Interviewer: An aspartate sits on a helix of this target, an Acinetobacter TusA family sulfurtransferase, with hydrophobic side chains nearby. The binder is a nanobody, and both chains are numbered sequentially.

The target is: MTDPNATFIEIDAIGKPCPMPLLMLKRAIKSAPAQQKFCLKASDPNSEIDILRYCQLQKRQCQMIKISEHELHYIIE

The starting nanobody is: QVQLVESGGGLVQAEGSLRLSCLVSGDDFDDYYLGWYRQAPGKQREFVARITLFDNTRYADSVRGRFTISKDNSKKTLYLQMGSLQPEDTAVYYCRLDGWGSYWGQGTQVTVSS

How does the binder meet that aspartate?

Designer: It is the target's D50, and it takes hydrogen bonds from the binder's Y33 in CDR1 and T52 and N56 in CDR2. Elsewhere, the binder's D31 forms a salt bridge with target K26, while W100 in CDR3 rests against target M20, L23, M24 and R27. Every structure and outcome here is computed from a model of the interface, and none is measured.

Interviewer: With that design as the reference, what does the CDR2 replacement L53->F do?

Designer: The predicted effect is negative. The leucine only grazes target P19, L22 and L23, and with phenylalanine the binder has no reliable placement. A rigid ring may fit poorly here.

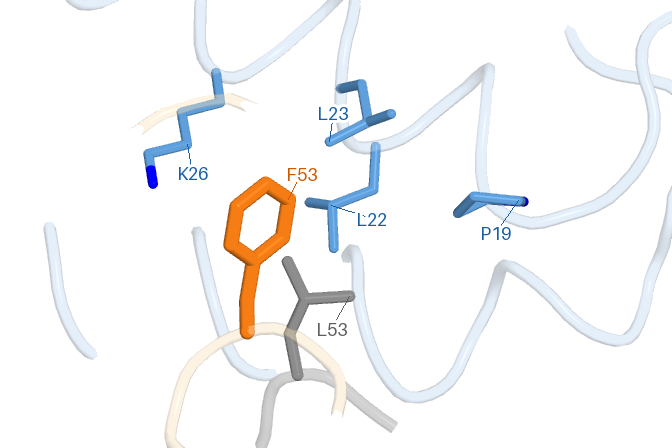
L53->F beside target P19, L22, L23 and K26, with the old side chain gray, the new one orange and target residues blue. In every panel, a dashed line is a polar contact in that particular model; the description keeps to bonds found in a majority of the models.

Interviewer: And L53->M?

Designer: A predicted gain, so this mutant becomes the reference. Methionine settles against target P19 and L22, probably because its flexible, unbranched chain reaches a surface that leucine only brushes.

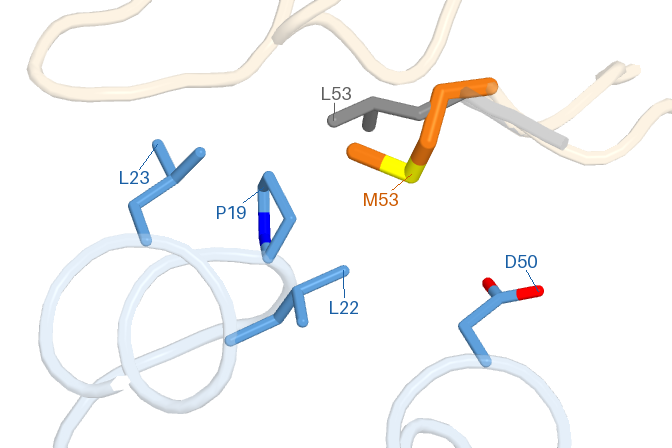
L53->M with target P19, L22, L23 and D50.

Interviewer: What about Y33->F together with W100->F?

Designer: That brings a large predicted loss. The binder gives up the hydroxyl that bonds to target D50 and shrinks the ring covering the M20 patch. No dependable pose emerges, and the blame can't be divided between the replacements.

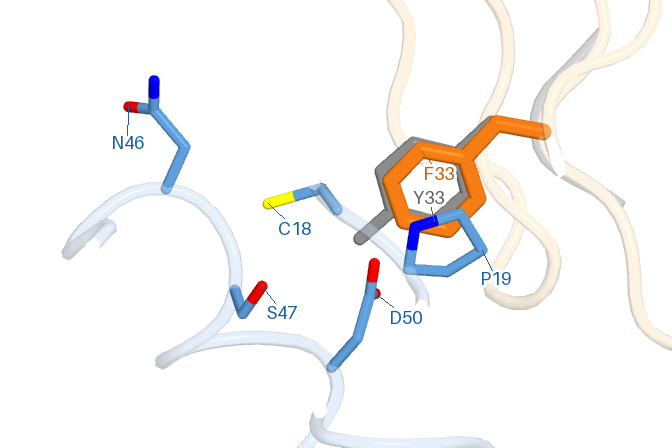
Y33->F, laid onto the earlier design's pose, with target C18, P19, N46, S47 and D50.

Interviewer: How does Y33->K fare?

Designer: Its predicted effect is negative. Tyrosine lies against target C18, P19 and D50, whereas lysine keeps only P19 and forms no salt bridge with the aspartate. The binder's T52 also loses its packing on D50, and M53 slips off P19.

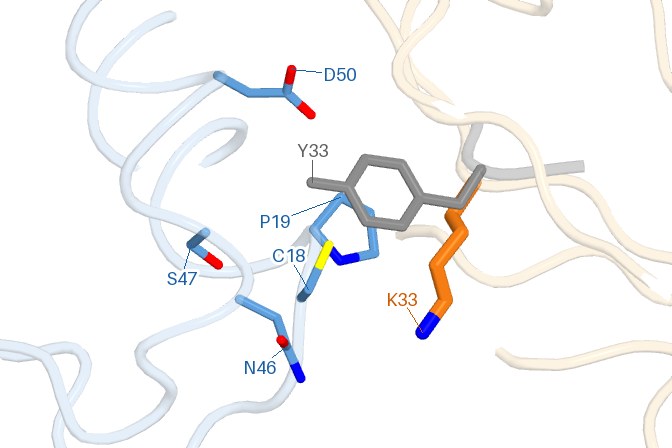
Y33->K with target C18, P19, N46, S47 and D50.

Interviewer: Suppose Y33->W comes with M53->Y.

Designer: The predicted loss is large. Both binder side chains normally touch target P19, and enlarging them together may crowd it. With no trustworthy pose, that remains a guess.

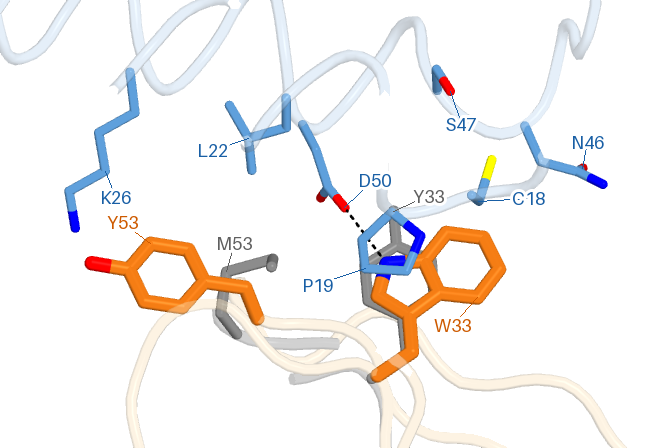
Y33->W and M53->Y with target C18, P19, L22, K26, N46, S47 and D50.

Interviewer: What happens with F54->Y in CDR2?

Designer: The predicted effect is positive, and the reference now carries both M53 and Y54. Either ring lies against the target's D50, R53, Y54 and L57, so the contacts don't explain the gain. A hydroxyl may simply suit this partly polar surface.

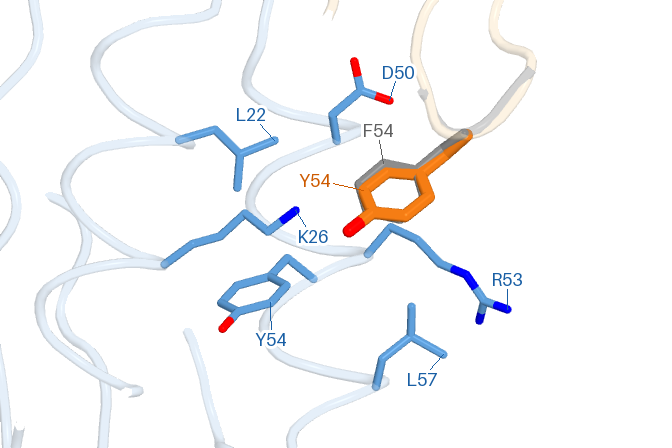
Binder F54->Y with target L22, K26, D50, R53, Y54 and L57.

Interviewer: And Y33->L?

Designer: It gives a predicted loss. Leucine still covers target C18 and P19, and the binder's M53 picks up target L23. But position 33 no longer touches or bonds to D50, which may be the cost in this mutant.

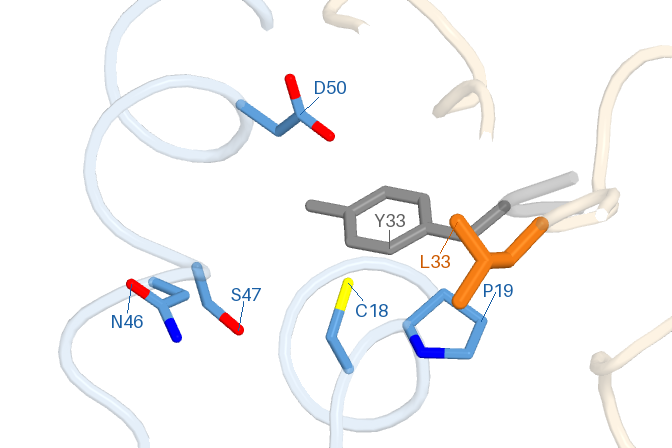
Y33->L with target C18, P19, N46, S47 and D50.

Interviewer: What does R58->G do in CDR2?

Designer: The effect is predicted to be negative. The arginine donates a hydrogen bond to target N46, and glycine, having no side chain, makes no lasting contact. That long polar reach appears useful.

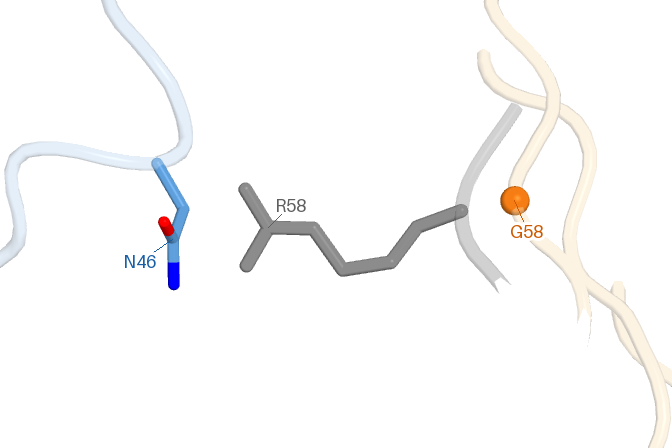
R58->G with target N46.

Interviewer: Over in CDR3, what about D98->F?

Designer: A large predicted loss. The aspartate just skims target C18 and P19. Phenylalanine does press on P19, but packing disappears between binder D31 and target L23, binder Y33 and target D50, and binder M53 and target P19. The ring seems to displace its neighbours.

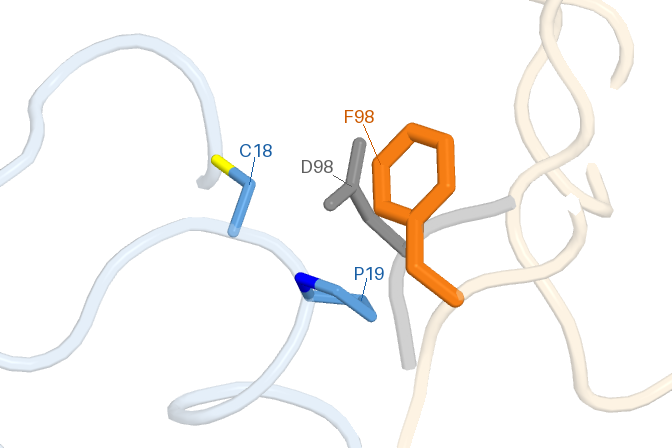
D98->F with target C18 and P19.

Interviewer: And W100->D?

Designer: Here the predicted effect is negative. Aspartate forms a salt bridge with target R27 and still touches M20, but it leaves L23 and M24. An exposed charge pair probably can't repay the hydrophobic cover that tryptophan provides.

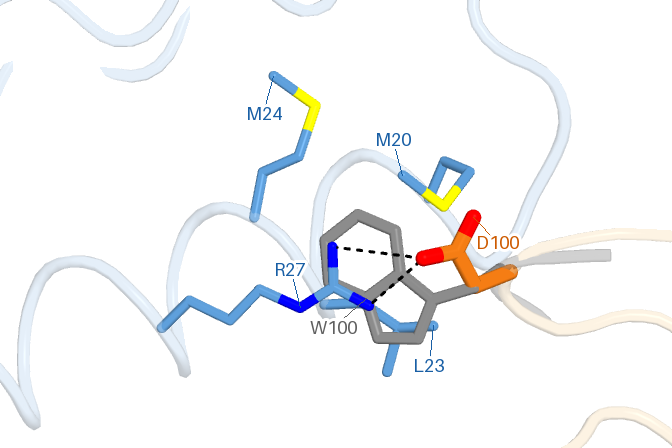
W100->D with target M20, L23, M24 and R27.

Interviewer: How about T52->Y?

Designer: That mutant shows a predicted loss. Threonine nestles against target D50 and bonds to it, while tyrosine only grazes D50 and N46. The binder's M53 gains a backbone hydrogen bond to D50, but its N56 and R58 lose their bonds to D50 and N46. Extra bulk likely disrupts this polar network.

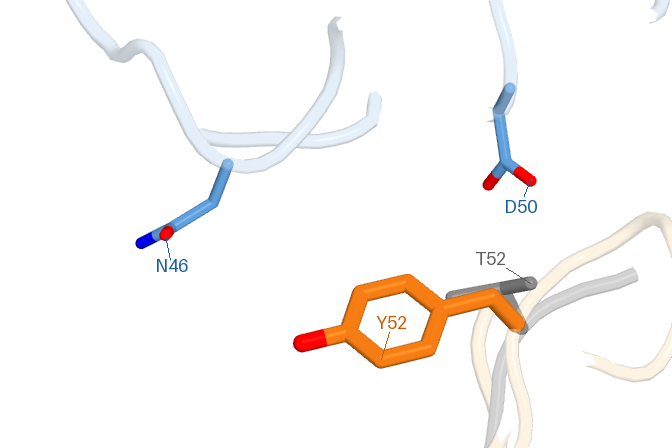
T52->Y with target N46 and D50.

Interviewer: What if Y33->L is paired with N56->V?

Designer: The predicted effect is strongly negative. Leucine keeps target C18 and P19, and valine finds target I49, but neither can bond to D50. Since Y33->L alone costs less, N56->V appears to add to the damage, perhaps by leaving that charge short of partners.

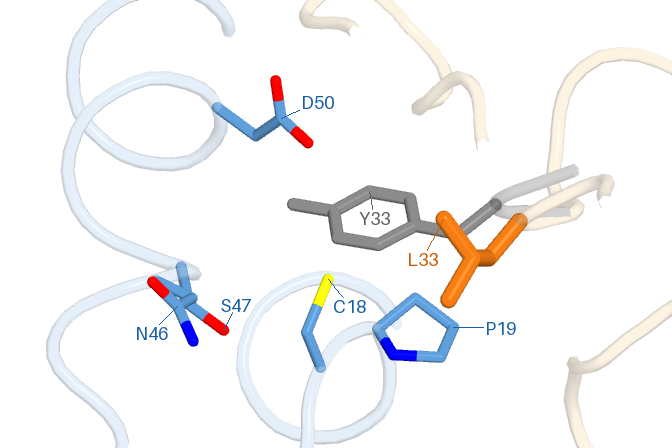
The Y33->L replacement of this pair, with target C18, P19, N46, S47 and D50.

Interviewer: And M53->F?

Designer: A large loss is predicted. Methionine's packing against target P19 and L22 is gone, and the ring merely brushes K26. This fits the idea that the spot needs a pliable side chain.

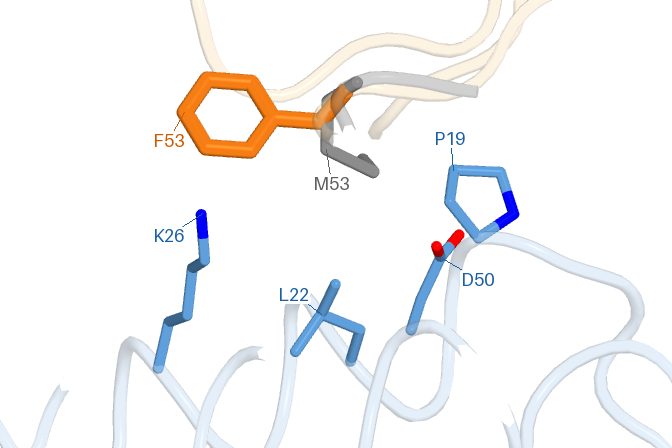
M53->F with target P19, L22, K26 and D50.

Interviewer: What comes of D98->Y?

Designer: It produces a large predicted loss. Like phenylalanine, tyrosine leans on target P19 while the binder's D31, Y33 and M53 lose the same packing as before. Binder Y54 does reach target L22, but a ring at 98 seems too bulky, with or without a hydroxyl.

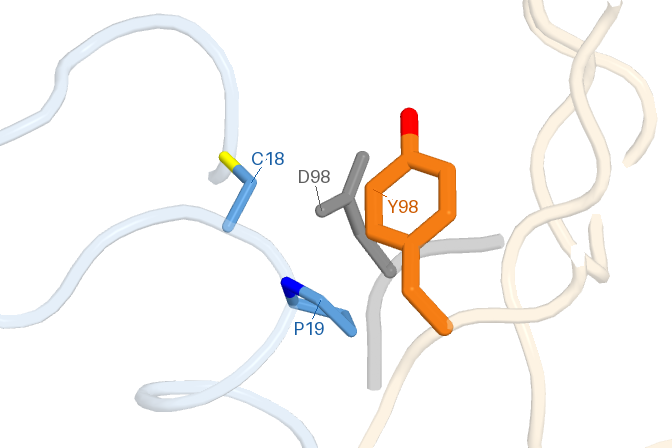
D98->Y with target C18 and P19.

Interviewer: Take D31->V with Y54->F.

Designer: Together their predicted effect is strongly negative. Valine sits against target L22 and L23 but gives up the salt bridge to K26, which pairs with the binder's D28 and D30 instead. Phenylalanine loses touch with the target's Y54. At target D50, the binder's Y33 loses its packing and T52 loses both its packing and its hydrogen bond. The share owed to each replacement is unclear.

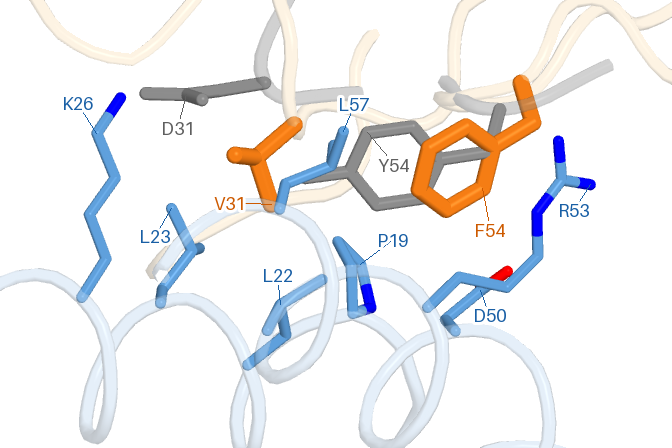
Binder D31->V and Y54->F with target P19, L22, L23, K26, D50, R53 and L57.

Interviewer: And G99->S in CDR3?

Designer: The result is a predicted loss. Both residues only skim target P19, M20 and L23. The binder's D31 gains packing on target K26 while M53 leaves P19, which explains little. The loop may prefer glycine's backbone freedom.

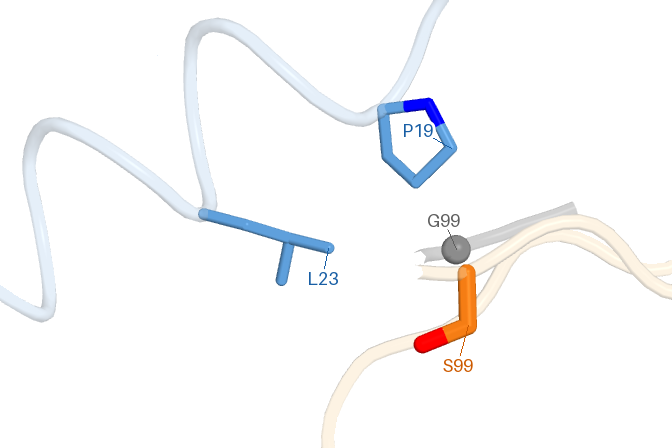
G99->S with target P19 and L23.

Interviewer: What about Y33->L with L34->K, both in CDR1?

Designer: The predicted effect is positive, and this mutant becomes the reference. Leucine holds target C18 and P19 but gives up the bond to D50. The binder's M53 moves from P19 to L23 and gains a backbone hydrogen bond to D50, while binder Y54 reaches target L22.

Because Y33->L alone is a predicted loss, L34->K makes the difference in this pairing. Yet position 34 has no steady contact with the target before or after, so its influence is presumably indirect, perhaps through loop shape. Its effect without L33 is unknown.

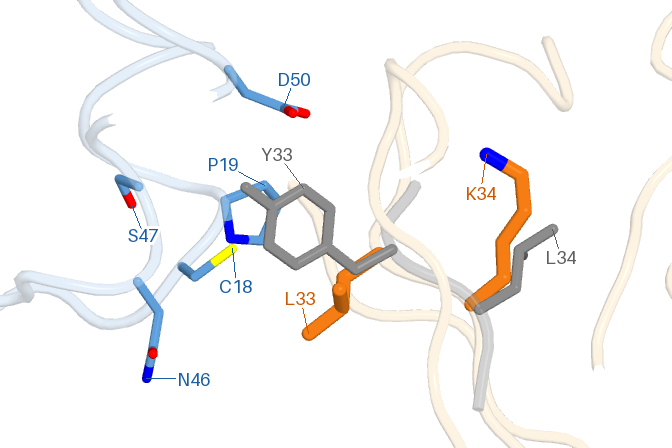
Y33->L and L34->K with target C18, P19, N46, S47 and D50.

Interviewer: Which design comes out best overall?

Designer: That one, carrying Y33->L, L34->K, L53->M and F54->Y. It shows a large predicted gain over the start, and its interface is modelled with confidence.

Its sequence is: QVQLVESGGGLVQAEGSLRLSCLVSGDDFDDYLKGWYRQAPGKQREFVARITMYDNTRYADSVRGRFTISKDNSKKTLYLQMGSLQPEDTAVYYCRLDGWGSYWGQGTQVTVSS

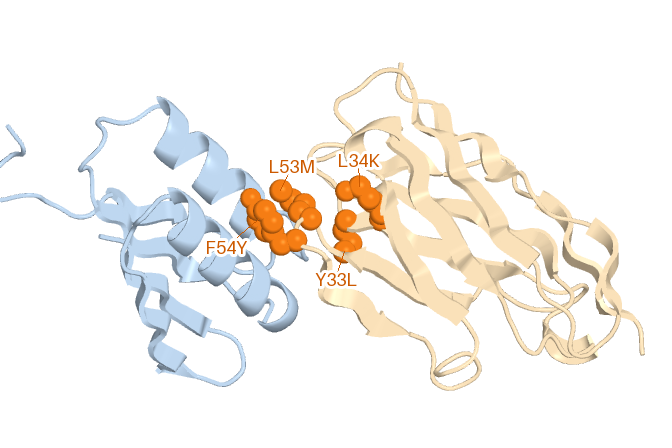
The final complex, with the target pale blue, the binder pale orange and side chains that differ from the start as orange spheres.

Interviewer: So what does this target want from a binder?

Designer: The predictions favor hydrogen bond donors around target D50, supplied here by the binder's small T52 and the backbone at 53 and 54, with R58 reaching target N46. For packing, they favor a flexible methionine at 53 against target L22 and L23, a tyrosine at 54 along the helix bearing D50, and a broad tryptophan at 100 over target M20, L23, M24 and R27. Position 33 should cover target C18 and P19, with tyrosine or, when K34 accompanies it, leucine. The binder's D31 pairs with target K26, though its value is never isolated.

They disfavor rings at binder positions 52, 53 and 98, lysine at 33, aspartate at 100, and serine in place of G99. They also disfavor stripping polar partners from target D50 or N46 with nothing to take their place.